The binder covers the N-terminal stretch of the bacterial endoribonuclease YoeB: an exposed strand, a tryptophan on a neighbouring strand, and a helix that starts out charged and turns hydrophobic. All structures and binding changes here come from a computational model, not from measurement.

Target: MNKLWSDRAWDDYLYWQLQDKKVVKKINELVKDIERNGLSNGIGHPEPLKYRKAWSRRIDHANRLVYNIDNGNLWIISCKGHYED

Starting antibody Fv: VH: QVQLVQSGAEVKETGESLNISCKVSGNSETINSESWVRQMPGNGLEWMGRIYTNDDIINYRPSFQGHVTISADKSTSTAYLQWRSLKASDTAMYYCARRWPPRSSSSPLRASEFIWGQGTMVTVSS VL: EIVMTQSPLTLPVTPGAPASISCRSSQSLFYPGGTDNLDWYLQKPGQSPQLLIYLGKNRASGVPDRFSGSGSGTDFTLKISRVEAEDVGVYYCMQTYFYTDFGQGTRLEIK

A model of the two together, with the target as the first chain:
């Protein structure tokens, strides 16, 4: 499965590379789990977002991985901050 | 293939407002970003900032923050650069740019480049 | 902000001679996973910038093989093995590791 990164997600990922490598490890773990178990099943409490065609998984108390699978591609949409809406 | 088409050249006076546009076509993906780049006469390229089209978060280079407004309309695939009050020093060529194709961690050596608009010349007389 | 420093800023070249342009960044552009986030662009007179080299060393589609990129981390070089009249313009290095920054540009001139 191709793993595509939005510009926001890429910048978030590089931010974590500089700030906290434990977060990077968790992001990588979640991405691998999505590839294995799909959109809605797996670790990190997968939840659909209310007003977007996307899902979230928990990185930690403050941060979420936002993603979607579209036409066989895994899109990583963001990986810093918490989506409330 | 992605194309960026910018609005036409502008001739304005100091103190006037301005909104220039950049329409993206040929792109089926809407979850990326649009950048604006300034080139003053006889000078190099300066990245001004970008907007992430998914959540409308904007990153400005600090020297441009508060001086211009970057925005986008997802329904028309159009990005905007706006001034409330133009200065003579705003005379420049302005480019919009978008990265395409998206970065891939599955194919890390695949080309992912800025696709540039044709530029919008803004001339501000005092 | 990553400071990108090009040298020389003006490069007069005899037709057919080689040319070399240096770009240095204030921090490493090497992404863990094996790529340098450094692109080279050419802006010909009156045109938008055009990609020449991406990820430090890869030629973009349609770019002649007389153009090559090398270097890693903080030091990068663009080489033209034989300069032709059509190569006139301003060459920019551009980092895409954190946001975007450009070098000052190198004006290539035929003497």
């Amino acid at each position: 499965m191709n793993k595509l990164w939005s510009d926001r997600a890429w910048d978030d990922y590089l931010y974590w590379q500089l700030q906290d490598k434990k977060v990077v490890k968790k992001i990588n773990e979640l991405v691998k789990d999505i590839e294995r178990n799909g959109l809605s099943n797996g670790i990190g409490h997968p939840e659909p977002l209310k007003y977007r065609k996307a899902w979230s998984r928990r990185i930690d108390h403050a941060n979420r991985l936002v993603y979607n699978i579209d036409n066989g591609n895994l899109w990583i949409i963001s990986c810093k901050g918490h989506y409330e809406d | 293939q992605v194309q960026l088409v910018q609005s036409g050249a502008e001739v304005k006076e100091t103190g006037e407002s301005l909104n220039i546009s950049c329409k993206v076509s040929g792109n089926s993906e809407t979850i990326n970003s649009e950048s604006w780049v300034r080139q003053m006469p006889g000078n190099g390229l300066e990245w001004m900032g970008r907007i992430y089209t998914n959540d409308d978060i904007i990153n400005y280079r600090p020297s441009f923050q508060g001086h211009v407004t970057i925005s986008a309309d997802k329904s028309t695939s159009t990005a905007y650069l706006q001034w409330r009050s133009l200065k003579a020093s705003d005379t420049a060529m302005y480019y919009c740019a978008r990265r395409w194709p998206p970065r891939s961690s599955s194919s890390p050596l695949r080309a992912s480049e800025f696709i540039w608009g044709q530029g919008t010349m803004v001339t501000v007389s005092s | 902000e990553i400071v990108m420093t090009q040298s020389p800023l003006t490069l007069p070249v005899t037709p057919g001679a080689p040319a070399s342009i240096s770009c240095r960044s204030s921090q490493s552009l090497f992404y863990p996973g094996g790529t340098d986030n450094l692109d080279w662009y050419l802006q010909k007179p009156g045109q938008s910038p055009q990609l020449l080299i991406y990820l430090g060393k890869n030629r973009a589609s349609g770019v002649p093989d007389r153009f090559s990129g090398s270097g890693s981390g903080t030091d990068f070089t663009l080489k033209i093995s034989r300069v032709e009249a059509e190569d006139v313009g301003v060459y920019y290095c551009m980092q895409t590791y954190f946001y975007t920054d450009f070098g000052q540009g190198t004006r290539l001139e035929i003497k």

Binder residues are marked HC (heavy chain) or LC (light chain) and numbered sequentially along each chain. Unmarked residues belong to YoeB.

At the outset, which is also the first lead, HC CDR3 runs along Lys3 to Trp5, HC CDR1 and CDR2 meet Asp7, Arg8 and Asp11, and LC Tyr31 rests against Trp10, Tyr13 and Leu14.

## Design 1

Of the starting antibody and the HC P101Y, LC Y97F variant, the better predicted binder is the starting antibody, by far. HC Pro101 has no steady contact, and LC Tyr97 only grazes Leu14 and Leu18. The variant cannot be placed reliably, so contacts offer no explanation.

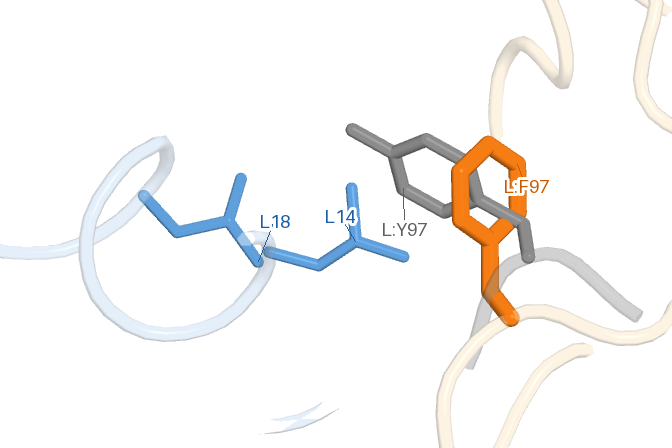
LC Y97F near Leu14 and Leu18, overlaid on the earlier pose, with the old side chain gray, the new one orange and target residues blue. Only one of the repeated predictions is pictured each time, with dashes for its possible hydrogen bonds; the text follows the consensus of the predictions, so the two can differ.

## Design 2

Consider HC I57E, HC P102L and LC Y97F. Relative to the current lead, predicted affinity is lowered. HC Glu57 turns a glancing contact with Arg8 into a salt bridge, and LC Phe97 settles against Leu14 and Leu18. But HC Leu102 loses the proline's contact with Trp75, the pose shifts, and HC Arg103 gives up Trp10 and its backbone hydrogen bond to Trp5. Those losses seem to outweigh the gains.

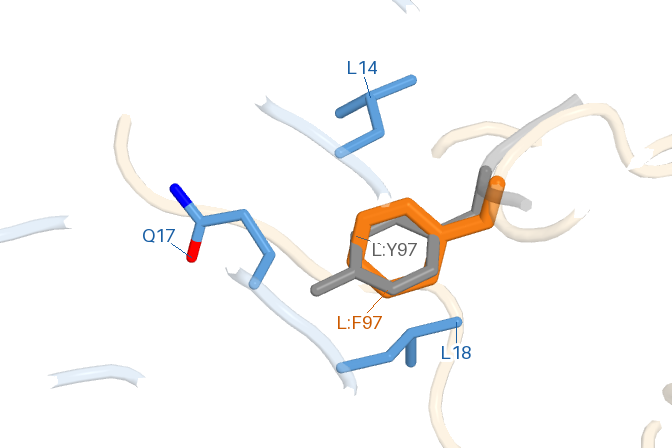
LC Y97F with Leu14, Gln17 and Leu18, the old binder overlaid on the new pose.

## Design 3

The HC Y52T, LC P32Y form is predicted to perform on a par with the current lead. HC Tyr52 lies against Asp7 and Arg8 and hydrogen-bonds to Asp11, whereas threonine merely brushes Arg8. Neighbours may compensate, as HC Arg50 meets Asp7, HC Ile57 meets Arg8 and HC Asp55 pairs with the target's Arg52. LC position 32 trades a faint contact with Gln17 for one with Tyr13.

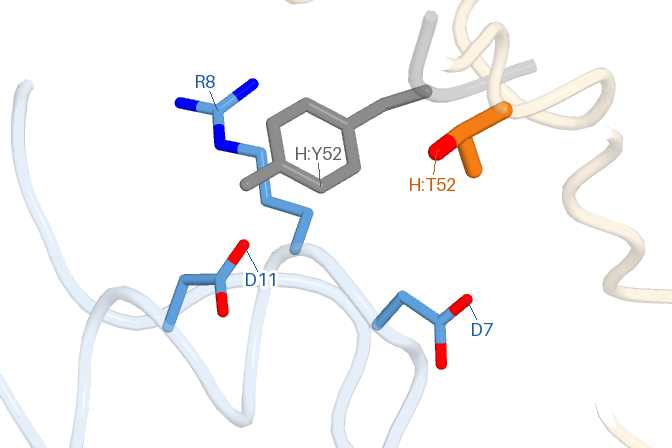
HC Y52T beside Asp7, Arg8 and Asp11.

## Design 4

Owing to HC I57E, LC G33L and LC Y97F, the modelled complex strengthens. HC Glu57 again pairs with Arg8. LC Leu33 reaches Trp10, which the glycine does not, although LC Tyr31 lets go of it. LC Phe97, lacking tyrosine's hydroxyl, sits against Asp11, Leu14, Tyr15 and Leu18.

Matched charge and better hydrophobic cover plausibly both help, and HC Pro102 is intact, unlike in design 2. All three replacements carry forward in the new lead.

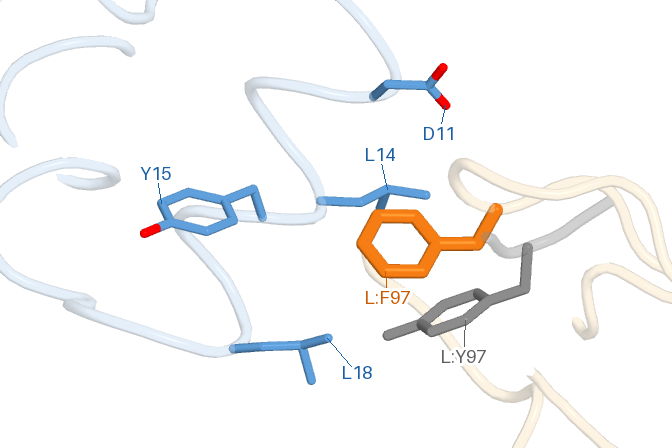
LC Y97F among Asp11, Leu14, Tyr15 and Leu18.

## Design 5

Introduced into the current lead, HC P101Y and HC P102L are a large setback for predicted binding. HC Pro102 rests on Trp75, while HC Pro101 has no lasting contact. No dependable pose emerges for the variant. Proline restricts the backbone, so the pair may hold CDR3 in shape.

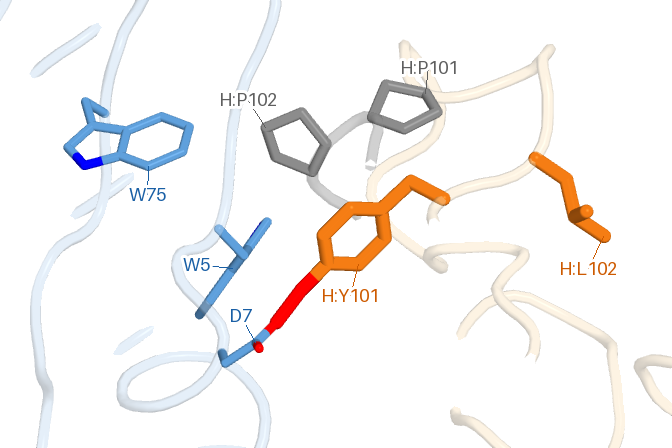
HC P101Y and HC P102L with Trp5, Asp7 and Trp75.

## Design 6

The prediction for HC I31G with LC Y31L is improved binding. HC Ile31 leans on Ser6 and Ile77 in the current lead. Glycine instead makes a backbone-to-backbone hydrogen bond with Asp7, perhaps because it lets the loop approach more closely.

LC Leu31 only skims Leu14 and Gln17, where the tyrosine sits firmly on Leu14. LC Leu33 loses Trp10 and LC Phe97 loses Tyr15, while HC Tyr52 gains packing against Asp11. The new hydrogen bond is a plausible cause, though neither replacement is tested alone. Both carry forward in the new lead.

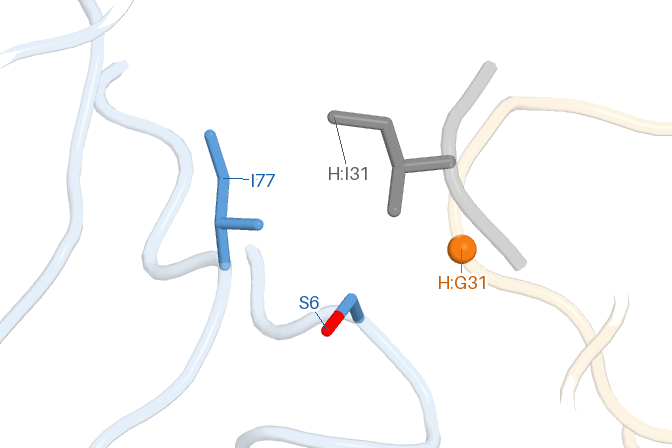
HC I31G near Ser6 and Ile77.

## Design 7

Between the current lead and the HC P102L, LC P32L variant, the lead is the better predicted binder. LC Pro32 rests on Gln17, while leucine hydrogen-bonds to it through the backbone and reaches Lys21 and Val24. However, HC Leu102 again loses Trp75, and the pose shifts. The backbone bonds from HC Gly31 to Asp7 and HC Arg103 to Trp5 disappear, and a new salt bridge from HC Arg99 to Asp7 apparently cannot compensate.

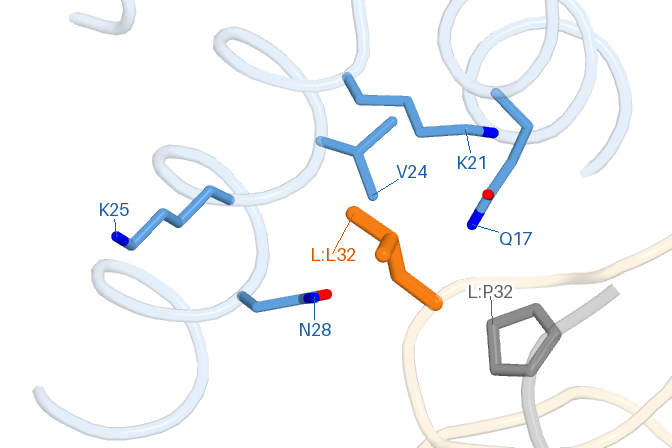
LC P32L with Gln17, Lys21, Val24, Lys25 and Asn28.

## Design 8

With HC P101Y, LC P32L and LC K57S, predicted affinity falls far below the current lead's. HC Tyr101 gains contacts the proline lacks, with Trp5, Ser6 and Trp75, and LC Leu32 reaches Lys21, Val24 and Lys25. LC position 57 stays clear of the target either way.

The binder shifts, pulling HC Pro102 off Trp75 and breaking the same two backbone bonds as in design 7. New side-chain contacts seem a poor trade for that alignment.

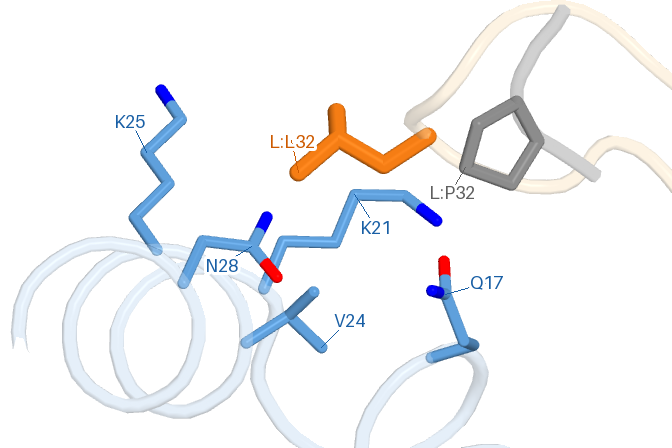
LC P32L beside Gln17, Lys21, Val24, Lys25 and Asn28.

## Design 9

The HC Y52K, LC P32R form is expected to perform far worse than the current lead. HC Lys52 forms a salt bridge with Asp11, but gives up the tyrosine's contact with Asp7 and brings a positive charge close to Arg8. LC Arg32 loses the proline's contact with Gln17. Since threonine at HC 52 is tolerated in design 3, repulsion is a likelier culprit than losing the ring, though LC Arg32 may contribute.

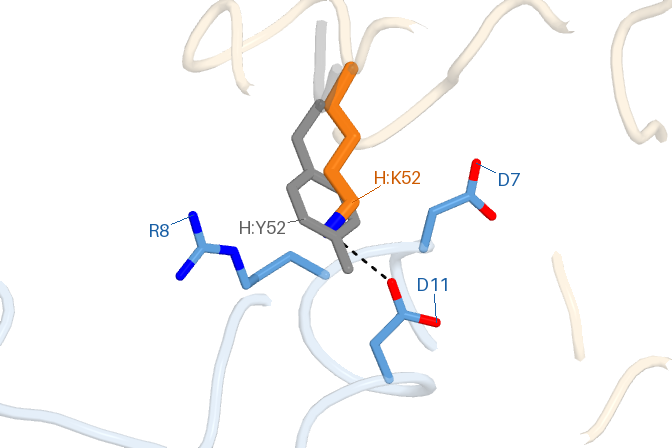
HC Y52K with Asp7, Arg8 and Asp11.

## Design 10

With HC S104I and LC F97I, the predicted complex weakens. HC Ile104 presses against Leu4, which the serine only grazes, but HC Ser106 loses its hydrogen bond to the Lys3 backbone. LC Ile97 keeps Leu18 and loses Leu14. Although LC Leu31 now meets both leucines, the broad phenyl ring may suit this patch better.

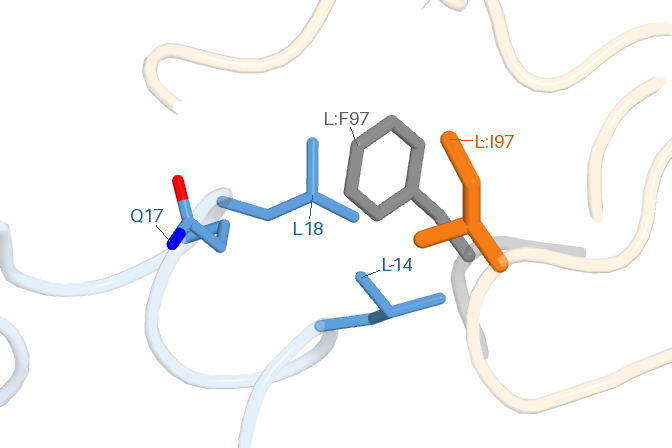
LC F97I near Leu14, Gln17 and Leu18.

## Design 11

Together, HC S104I, LC P32L and LC T96S are a major setback for modelled binding. HC Ile104 again meets Leu4, and the bond from HC Ser106 to Lys3 again disappears, suggesting that bulk here disturbs the loop. LC Leu32 adds Val24 and a backbone bond to Gln17, while LC position 96 brushes Leu14 with either residue. These contacts do not explain the size of the drop.

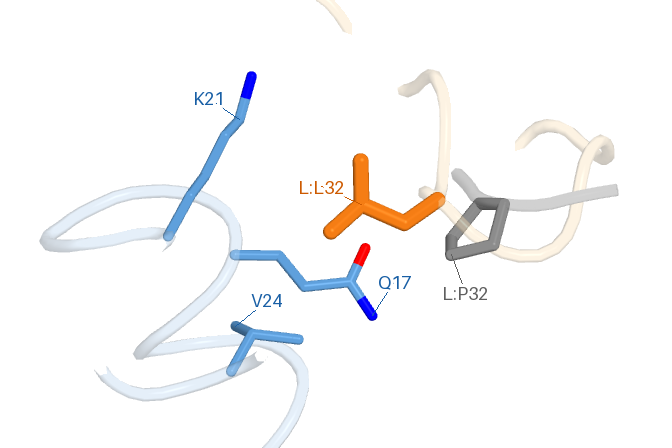
LC P32L with Gln17, Lys21 and Val24.

## Design 12

For HC N32S with HC R103I, the model predicts impaired binding. HC position 32 stays at the fringe of Asp7. HC Ile103 keeps the arginine's backbone bond to Trp5 and its contact with Trp10, and adds packing against Trp5. The contacts reveal no loss, though arginine's positive charge may suit the nearby tryptophans and aspartates.

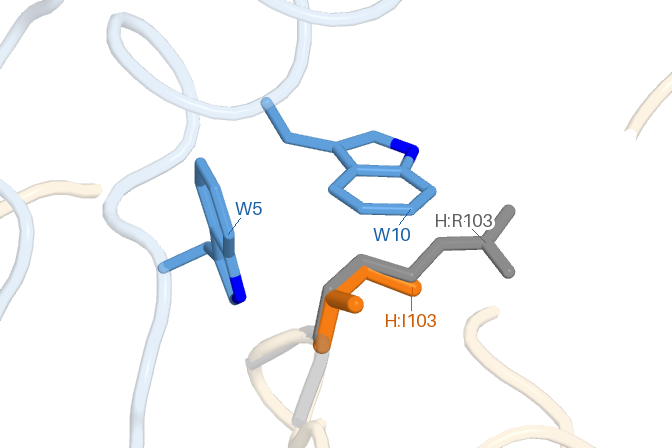
HC R103I beside Trp5 and Trp10.

## Design 13

Of the current lead and the HC R50L, HC S105A variant, the lead is predicted to bind better. HC Leu50 cannot make the arginine's salt bridge with Asp11. HC Ala105 keeps the backbone bond to Lys3 and still rests on Trp5, but lacks the hydroxyl that hydrogen-bonds to it. HC Ser106 also loses its bond to Lys3. Any of these polar losses could matter.

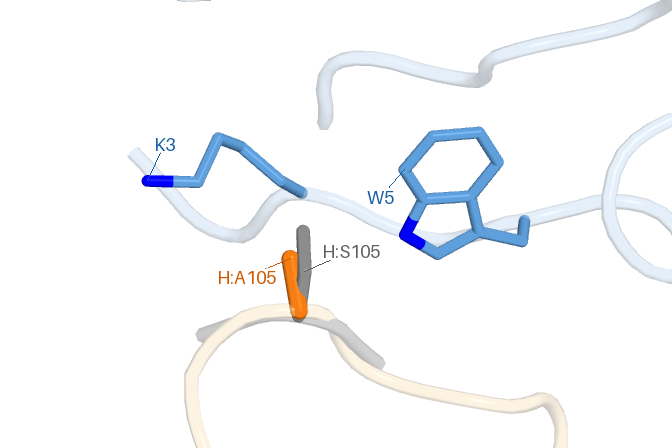
HC S105A with Lys3 and Trp5.

## Design 14

Take HC P102G with LC L31R. Predicted affinity drops sharply from the current lead's. The replacements remove the proline on Trp75 and put a charge where leucine skims Leu14 and Gln17. The variant's placement is too uncertain to read contacts from, but a floppier CDR3 could be responsible.

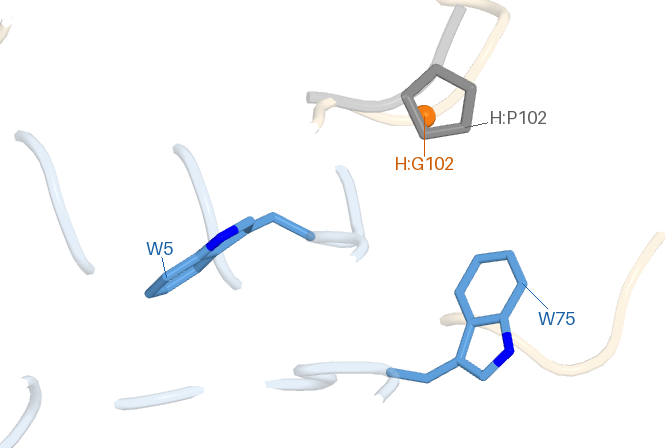
HC P102G near Trp5 and Trp75.

## Design 15

The HC G31I, HC R99Y form performs far worse than the current lead in the model. Restoring HC Ile31 replaces the backbone bond to Asp7 with a faint contact, consistent with design 6. HC position 99 only grazes Asp7 either way, but tyrosine removes a positive charge near that aspartate, which may add to the loss.

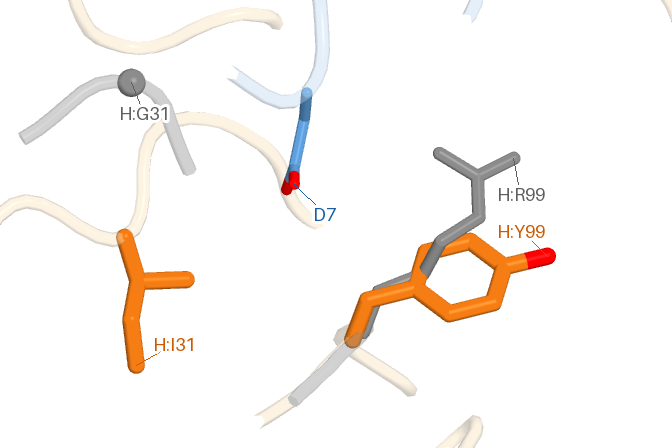
HC G31I and HC R99Y near Asp7, the old binder overlaid on the new pose.

## What YoeB wants from a binder

The best overall is design 6, carrying HC I31G and I57E with LC Y31L, G33L and Y97F. It is predicted to bind far better than the starting antibody, with moderate confidence in the modelled interface.

Final design: VH: QVQLVQSGAEVKETGESLNISCKVSGNSETGNSESWVRQMPGNGLEWMGRIYTNDDEINYRPSFQGHVTISADKSTSTAYLQWRSLKASDTAMYYCARRWPPRSSSSPLRASEFIWGQGTMVTVSS VL: EIVMTQSPLTLPVTPGAPASISCRSSQSLFLPLGTDNLDWYLQKPGQSPQLLIYLGKNRASGVPDRFSGSGSGTDFTLKISRVEAEDVGVYYCMQTFFYTDFGQGTRLEIK

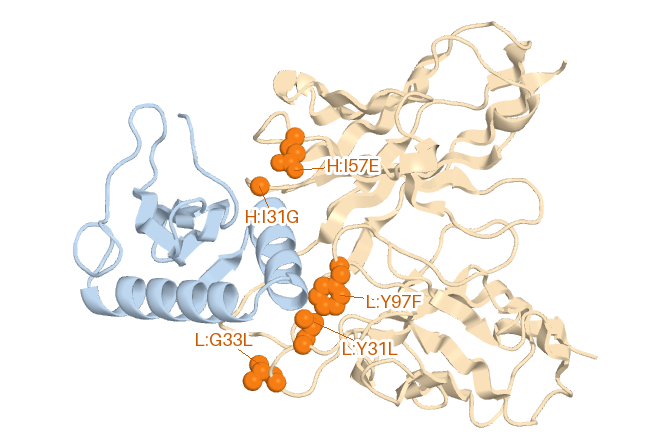
The whole final complex, with the target pale blue, the binder pale orange and side chains that differ from the start as orange spheres.

The predictions favor an HC CDR3 that pairs backbone to backbone with Lys3 and Trp5. That arrangement features prolines at HC 101 and 102, the second resting on Trp75, arginine at HC 103 against Trp10, and small serines at HC 104 to 106.

On the helix, they favor glycine at HC 31 and serine at HC 33 for hydrogen bonds to Asp7, acids at HC 55 and 57 for Arg8, and arginine at HC 50 for Asp11. HC 52, which meets all three, appears to suit an uncharged side chain. Further along, phenylalanine at LC 97 covers Leu14 and Leu18.

The predictions argue against replacing either HC CDR3 proline, adding bulk at HC 31 or 104, placing positive charge beside Arg8, or reaching for extra contacts with leucine at LC 32. Because every replacement is tested alongside others, these preferences for single positions remain inferences.